# Designing a minibinder for a Bartonella ribbon-helix-helix protein

The target is a ribbon-helix-helix domain-containing protein from Bartonella.

Target sequence: MHENNPIDWKKAVPRKISVRIGGHTTSVSLEQPFLDILKAIARKKGQSLAFIITDFDSKRPQKASLSASLRVYALQYVLTQRL

Starting binder: SPIQQIQLLVILAAQTAKEVMEEMAEAAESGDEEEIEFFKEMMEILKEALEKLEELLEKYEGEEEQ

Backbone model:
Amino acid sequence: MHENNPIDWKKAVPRKISVRIGGHTTSVSLEQPFLDILKAIARKKGQSLAFIITDFDSKRPQKASLSASLRVYALQYVLTQRL
Amino acid sequence: SPIQQIQLLVILAAQTAKEVMEEMAEAAESGDEEEIEFFKEMMEILKEALEKLEELLEKYEGEEEQ
């Protein structure tokens, strides 16, 4: 039987999300796998996704885009997981 | 489906590494040492993540062939 596990390319499409804290709106486009990981981090830390995104936006240097910073943060979380 | 998830993450992590390298090149032109160090840390994370994901993919592909 042939390998039947094609990549679900719909999950590779970035989705724009907007979050608001204190009247400030922050927007970022991220692929679903990264969003799922960031939501898992939020649950583990007892924080909202909005807080995580806004916190990274405030701390990143100007040349480091918010999307790249958050993708790397999500990947760092993967490094700490069993498997 | 674990193979699909790992394959997708490998692709997305590689795309992220390309994006970070481009942004790092722009930061290097500015000479801001704090920004450059931030990018170096991000690249180390990406390198480790890709290595782990590729190891997992090889493990699953090896098991599939058996």
């Amino acid at each position: 039987m042939h390998e039947n596990n094609p990549i679900d390319w719909k999950k590779a499409v970035p989705r724009k999300i907007s979050v608001r804290i204190g009247g400030h709106t922050t927007s970022v486009s991220l692929e679903q796998p990264f969003l799922d990981i960031l939501k898992a981090i939020a649950r583990k830390k007892g924080q909202s996704l909005a807080f995580i995104i806004t916190d990274f936006d405030s701390k990143r240097p100007q040349k480091a885009s918010l999307s790249a910073s958050l993708r790397v943060y999500a990947l760092q979380y993967v490094l700490t997981q069993r498997l | 489906s674990p193979i699909q998830q790992i394959q997708l993450l490998v692709i997305l992590a590689a795309q992220t590494a390309k994006e970070v390298m481009e942004e790092m090149a722009e930061a290097a032109e500015s000479g801001d040492e704090e920004e450059i160090e931030f990018f170096k840390e991000m690249m180390e994370i990406l390198k480790e993540a890709l290595e782990k994901l590729e190891e997992l993919l090889e493990k699953y592909e090896g098991e599939e062939e058996q």

All structures here are computed, so every binding effect is a prediction rather than a measurement.

## Variant 1

On the binder's first helix, E19 forms a salt bridge with target R71. On its second, F38, M42 and L56 touch target P61, V72 and L83, respectively. Is E19Q+F38Y+M42Q+L56M positive, negative or null for affinity?

Positive, the prediction says, and this becomes the working design. Q19 hydrogen-bonds to target S65, S67 and R71, while Y38 keeps the ring's packing and adds a hydrogen bond to target S69. That extra bond may help, though no replacement is tested alone.

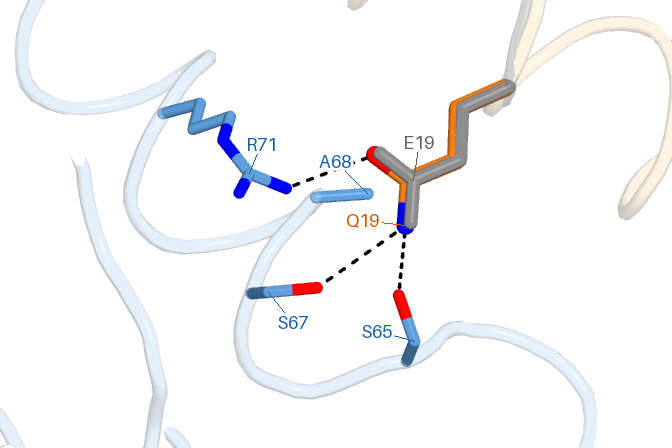
E19Q is shown with the old side chain gray, the new one orange, and target S65, S67, A68 and R71 blue. Only one of the repeated predictions is pictured each time, with dashes for its possible hydrogen bonds; the discussion ignores those that don't recur across predictions.

## Variant 2

On helix 1, L12 rests against target P33 and F34, Q19 bonds to target S65, and A27 meets target K63. Is L12I+Q19L+A27P+L53A enhancing, neutral or detrimental?

Strongly detrimental to predicted affinity, with no reliable bound structure emerging. Leucine cannot make glutamine's side-chain hydrogen bonds, and proline may distort the helix.

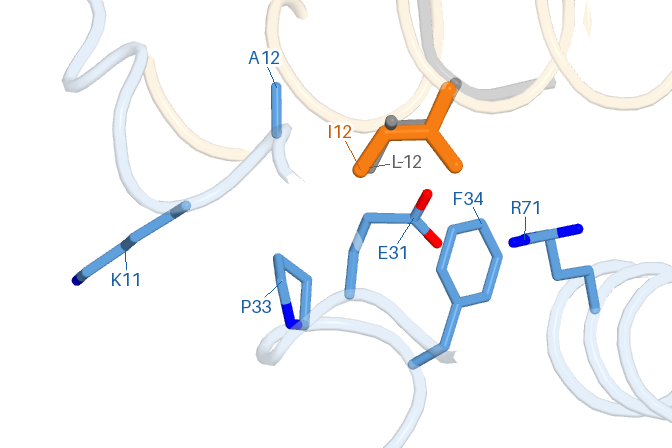
L12I is shown near target E31, P33 and F34.

## Variant 3

L8 lies against target I7, K11 and P33, F39 against target K63 and A64, and A49 against target L79. How would binding shift with I3L+L8F+F39I+A49L?

It is predicted to weaken greatly. The binder repositions, F8 meets target W9 and P33, and I39 has no lasting contact. L49 gains neighbors, but the reshaped side chains apparently fit less well together.

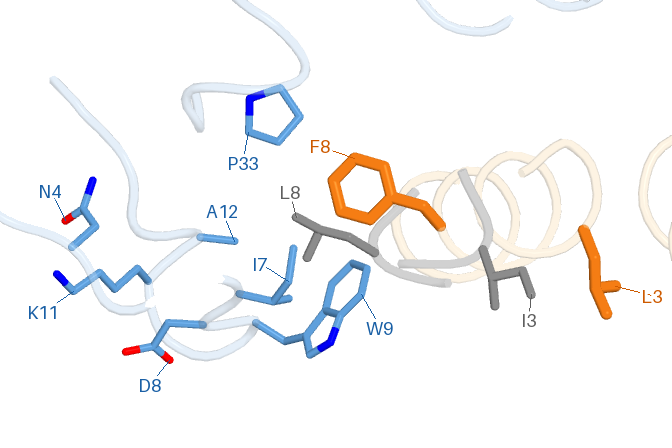
L8F+I3L is shown near target I7, W9, K11 and P33.

## Variant 4

Q19 bonds to target S65, S67 and R71, while A27 and E48 touch target K63 and L79, respectively. Good or bad for binding: Q19D+A27E+E48Y+E65N?

Very bad, as modeled. D19 and E27 form salt bridges with target R71 and K63, but position 19 loses its serine bonds and E35 its backbone bonds. Aspartate may be too short to maintain the network.

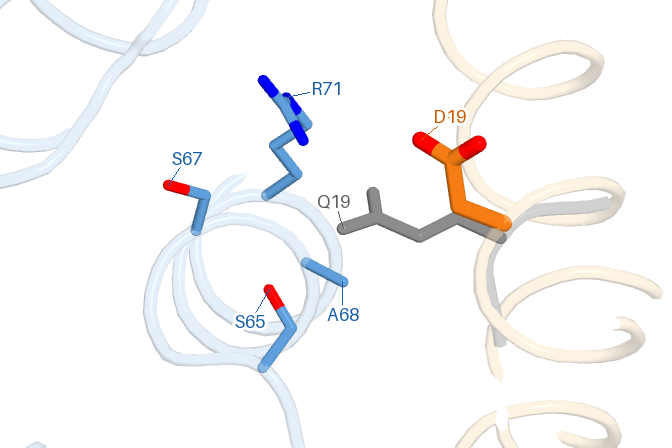
Q19D is shown with target S65, S67, A68 and R71.

## Variant 5

I11 touches target W9. On helix 2, E35 bonds to the backbone of target Q62 and K63, and Y38 to target S69. Does I11Q+E35L+Y38K+A49F weaken the interaction?

Yes, the predicted interaction weakens sharply. All those contacts disappear, and F49's packing against target L75 and V78 apparently cannot compensate.

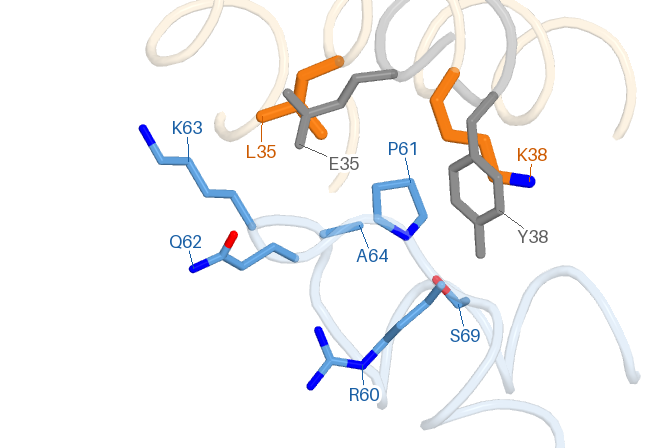
E35L+Y38K is shown near target P61, Q62, K63 and S69.

## Variant 6

Q7 touches target I7. Late in helix 2, K52 bonds to the backbone of target Q81, and M56 meets target L83. Would Q7I+K52S+M56I+E65H improve the working design?

No, the prediction is a lateral change, and it is not kept. Both isoleucines retain their predecessors' partners, while S52 loses the bond, suggesting some tolerance at these positions.

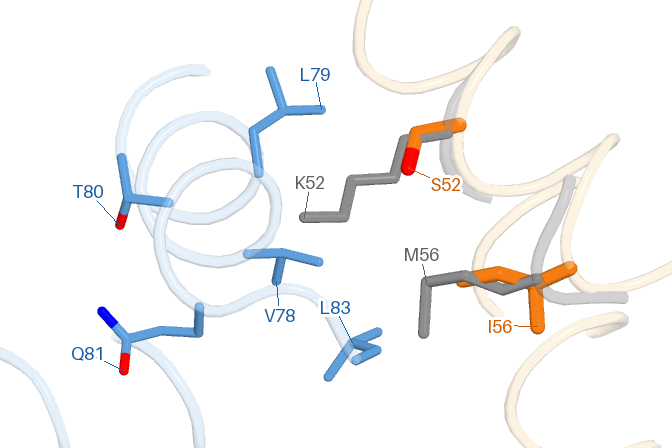
K52S+M56I is shown near target L79, Q81 and L83.

## Variant 7

V20 grazes target A68 and V72, E35 bonds to the target backbone, and L46 touches target V72. Does V20F+E35I+L46F+E65R rate as positive, negative or null?

Strongly negative for computed affinity. Both rings contact target V72, but I35 lacks the backbone bonds and Q19 loses its serine partners. Added packing seems a poor exchange for hydrogen bonds here.

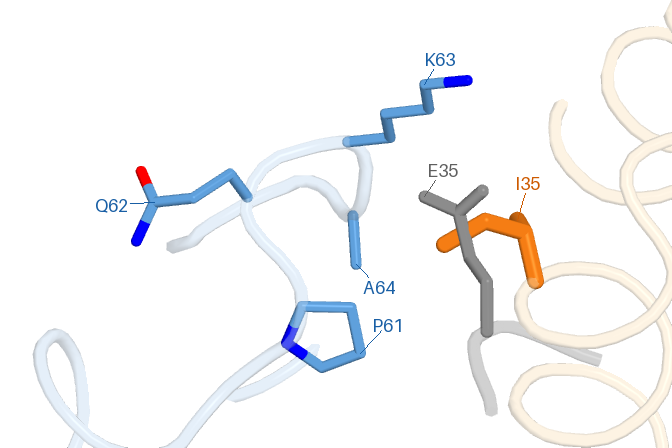
E35I is shown with target P61, Q62, K63 and A64.

## Variant 8

Early in helix 1, Q4 bonds to the backbone of target P6. On helix 2, L46 touches target V72, while E34 and E55 lack steady partners. How would you classify Q4G+E34K+L46I+E55I: enhancing, neutral or detrimental?

Enhancing, by prediction, and all four replacements enter the working design. G4 gives up the bond, I46 keeps its contact, and K34 stays unengaged. I55 reaches target L83, L9 meets target I37, and K52 bonds to the backbone of target V78, any of which might contribute.

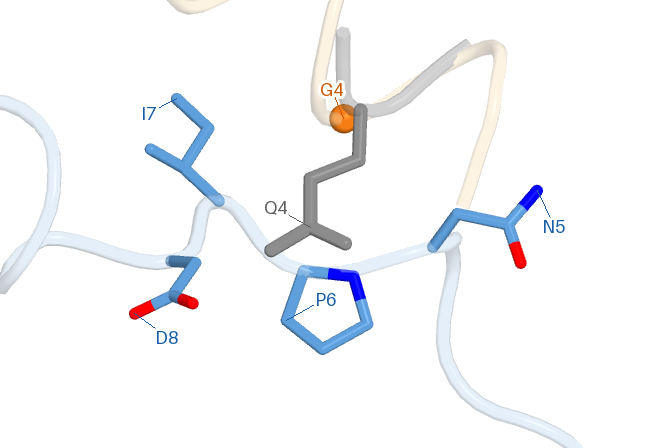
Q4G is shown with target N5, P6, I7 and D8.

## Variant 9

V20 skims target A68, E35 and Y38 both touch target P61, and A49 meets target L75. What happens to binding with V20Y+E35D+Y38R+A49E?

It is expected to weaken substantially. D35 preserves the backbone bonds, and Y20 takes over bonding to target S69, but L9, L12 and A13 each lose a contact. Extra bulk or charge may unseat helix 1.

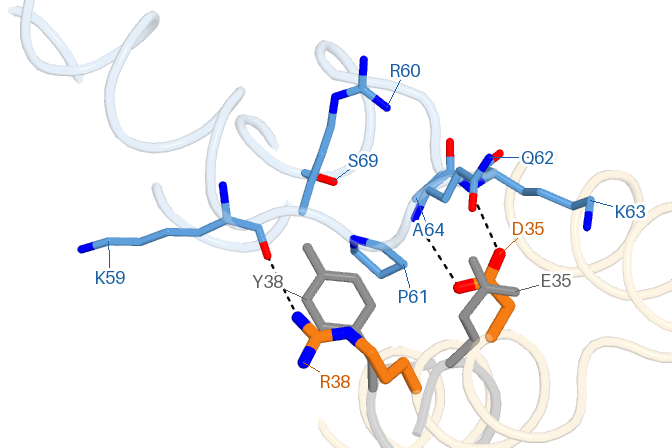
E35D+Y38R is shown near target K59, P61, Q62 and K63.

## Variant 10

L8 nestles among target I7, K11, A12 and P33, while A13 and A27 touch target L75 and K63, respectively. Is L8K+A13Q+A27K+E64Q good or bad for binding?

Very bad in the prediction, which cannot place the binder with confidence. Both new lysines may be repelled by target lysines, and Q13 may crowd its nonpolar neighbor.

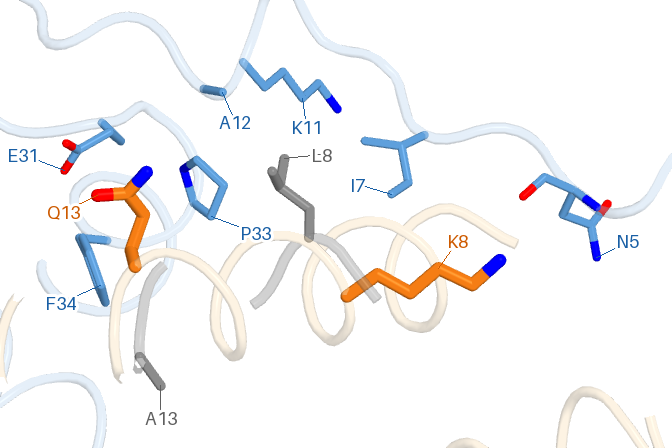
L8K+A13Q is overlaid on the working design's pose near target I7, K11, A12 and P33.

## Variant 11

Along helix 1, L8 contacts target P33, T16 touches target R71, and V20 and S30 only brush the target. Does L8W+T16Q+V20W+S30D weaken the interaction?

Yes, modeled binding falls steeply. Q16 bonds to target R71 and D30 pairs with target K63, but Q7 and I11 lose their packing and Q19 loses a bond. The bulky tryptophans may push neighboring residues away.

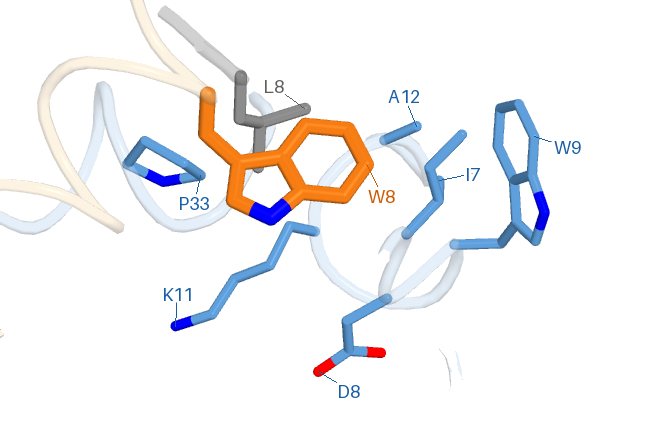
L8W is shown near target I7, D8, W9, K11 and A12.

## Variant 12

L9 touches target P33 and I37, Q19 bonds to target R71, and I45 meets target V72 and Q76. Would adopting L9E+Q19E+A27S+I45V be an improvement?

No, it is a predicted setback. E9 and E19 form salt bridges with target R82 and R71, but positions 9, 53 and 55 lose nonpolar contacts that may be worth more.

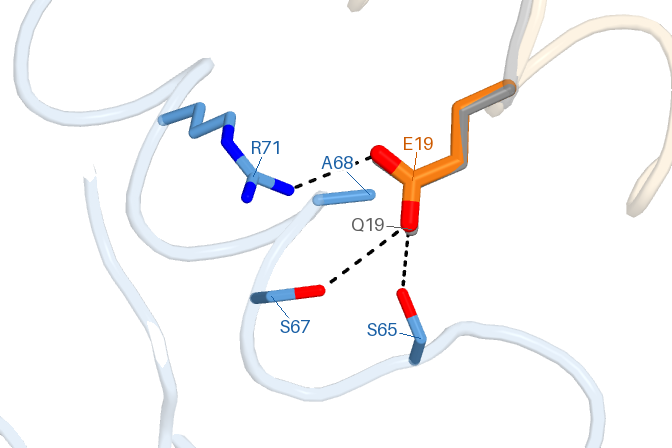
Q19E is shown with target S65, S67, A68 and R71.

## Variant 13

E35 grips the target backbone, while Q42 and I45, midway along helix 2, touch target V72. Is E26M+E35D+Q42Y+I45F positive, negative or null for affinity?

Negative, as computed. Y42 bonds to target S69 and F45 keeps its partners, but D35 loses the backbone bonds, a plausible cost. Aspartate keeps them in variant 9, so its reach seems to depend on its surroundings.

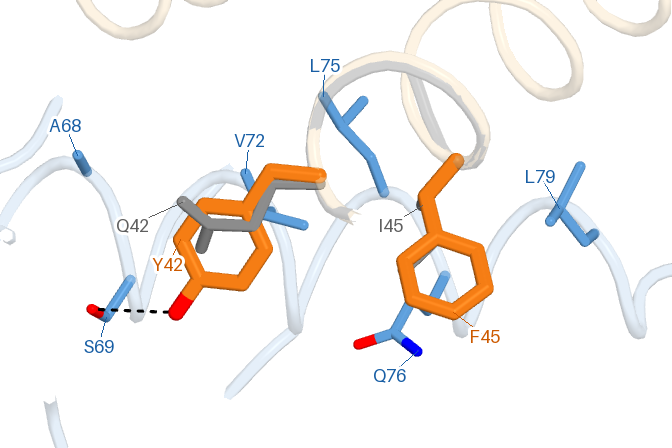
I45F+Q42Y is shown near target S69, V72 and Q76.

## Variant 14

L8 and L12 share target P33, and E23, farther along helix 1, bonds to target S65. Is L8F+L12M+E23F+E64D enhancing, neutral or detrimental?

It is predicted to be highly detrimental. F8 loses target I7, M12 loses target P33, and neither F23 nor Q19 bonds to the target serines. Disrupted packing and bonding probably both contribute.

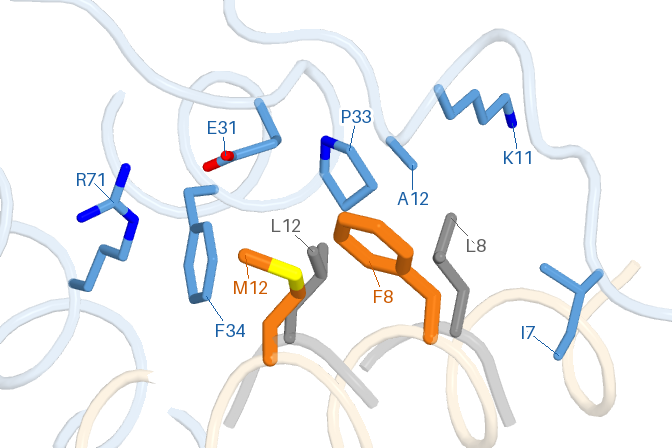
L8F+L12M is shown near target I7, E31, P33 and F34.

## Variant 15

S1 touches target N5, L9 meets target I37, V20 brushes target A68, and Y38 bonds to target S69. How would binding respond to S1F+L9Y+V20F+Y38T?

A large drop is predicted. Y9 retains its partners and F20 gains packing, but T38 touches only target P61. Threonine seems too short to replace tyrosine, and F20 may displace its neighbors.

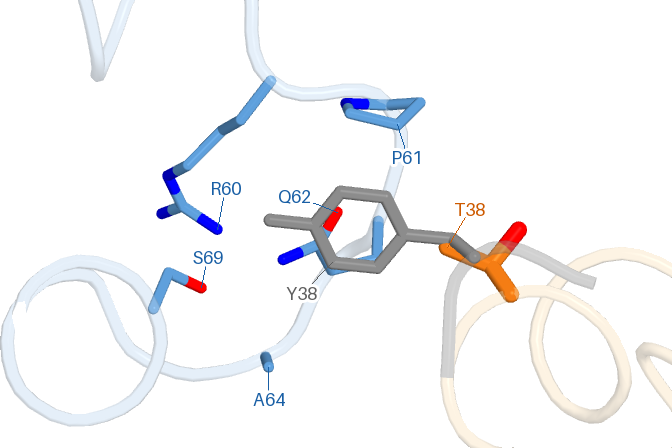
Y38T is shown near target P61, A64 and S69.

## Variant 16

E23 and Y38 bond to target S65 and S69, respectively, and Q42 touches target V72. Good or bad for binding: Q7S+E23D+Y38L+Q42R?

Very bad, according to the prediction. R42 takes over bonding to target S69, but L38 keeps only target P61 and D23 loses its hydrogen bonds, probably for lack of reach.

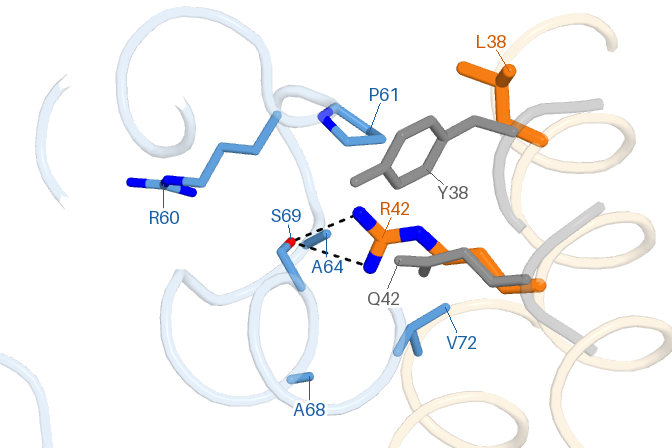
Q42R+Y38L is shown near target P61, S69 and V72.

## What the target wants

The best design is variant 8, which carries E19Q+F38Y+M42Q+L56M and Q4G+E34K+L46I+E55I. Its interface is confidently modeled, and it is predicted to bind better than the starting binder.

Final sequence: SPIGQIQLLVILAAQTAKQVMEEMAEAAESGDEKEIEYFKEQMEIIKEALEKLEIMLEKYEGEEEQ

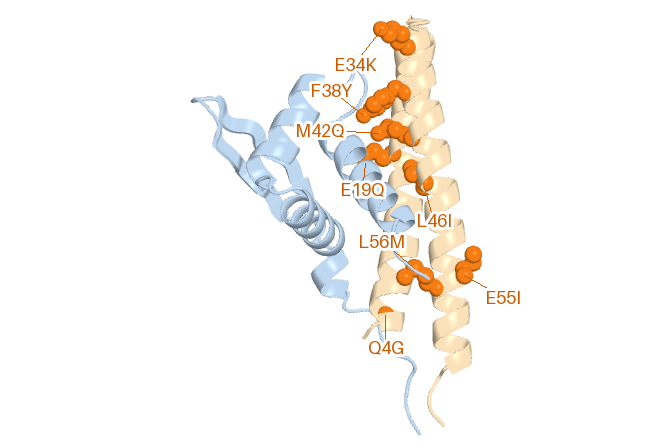
The final complex shows the target in pale blue, the binder in pale orange, and side chains that differ from the start as orange spheres.

Because replacements come in groups, preferences at single positions are inferences. The predictions favor polar side chains long enough to hydrogen-bond with the target stretch from Q62 to R71, supplied by binder Q19, E23, E35 and Y38. Aromatic rings at binder positions 38 and 39 pack alongside them.

Elsewhere they favor moderately sized nonpolar side chains: binder L8, L9 and L12 around target P33, binder I45 and I46 against target V72, and binder I55 and M56 against target L83.

The predictions disfavor variants that put aromatic rings at binder positions 8 or 20, enlarge the alanines at 13, 27 or 49, or gain salt bridges at the expense of existing packing and hydrogen bonds.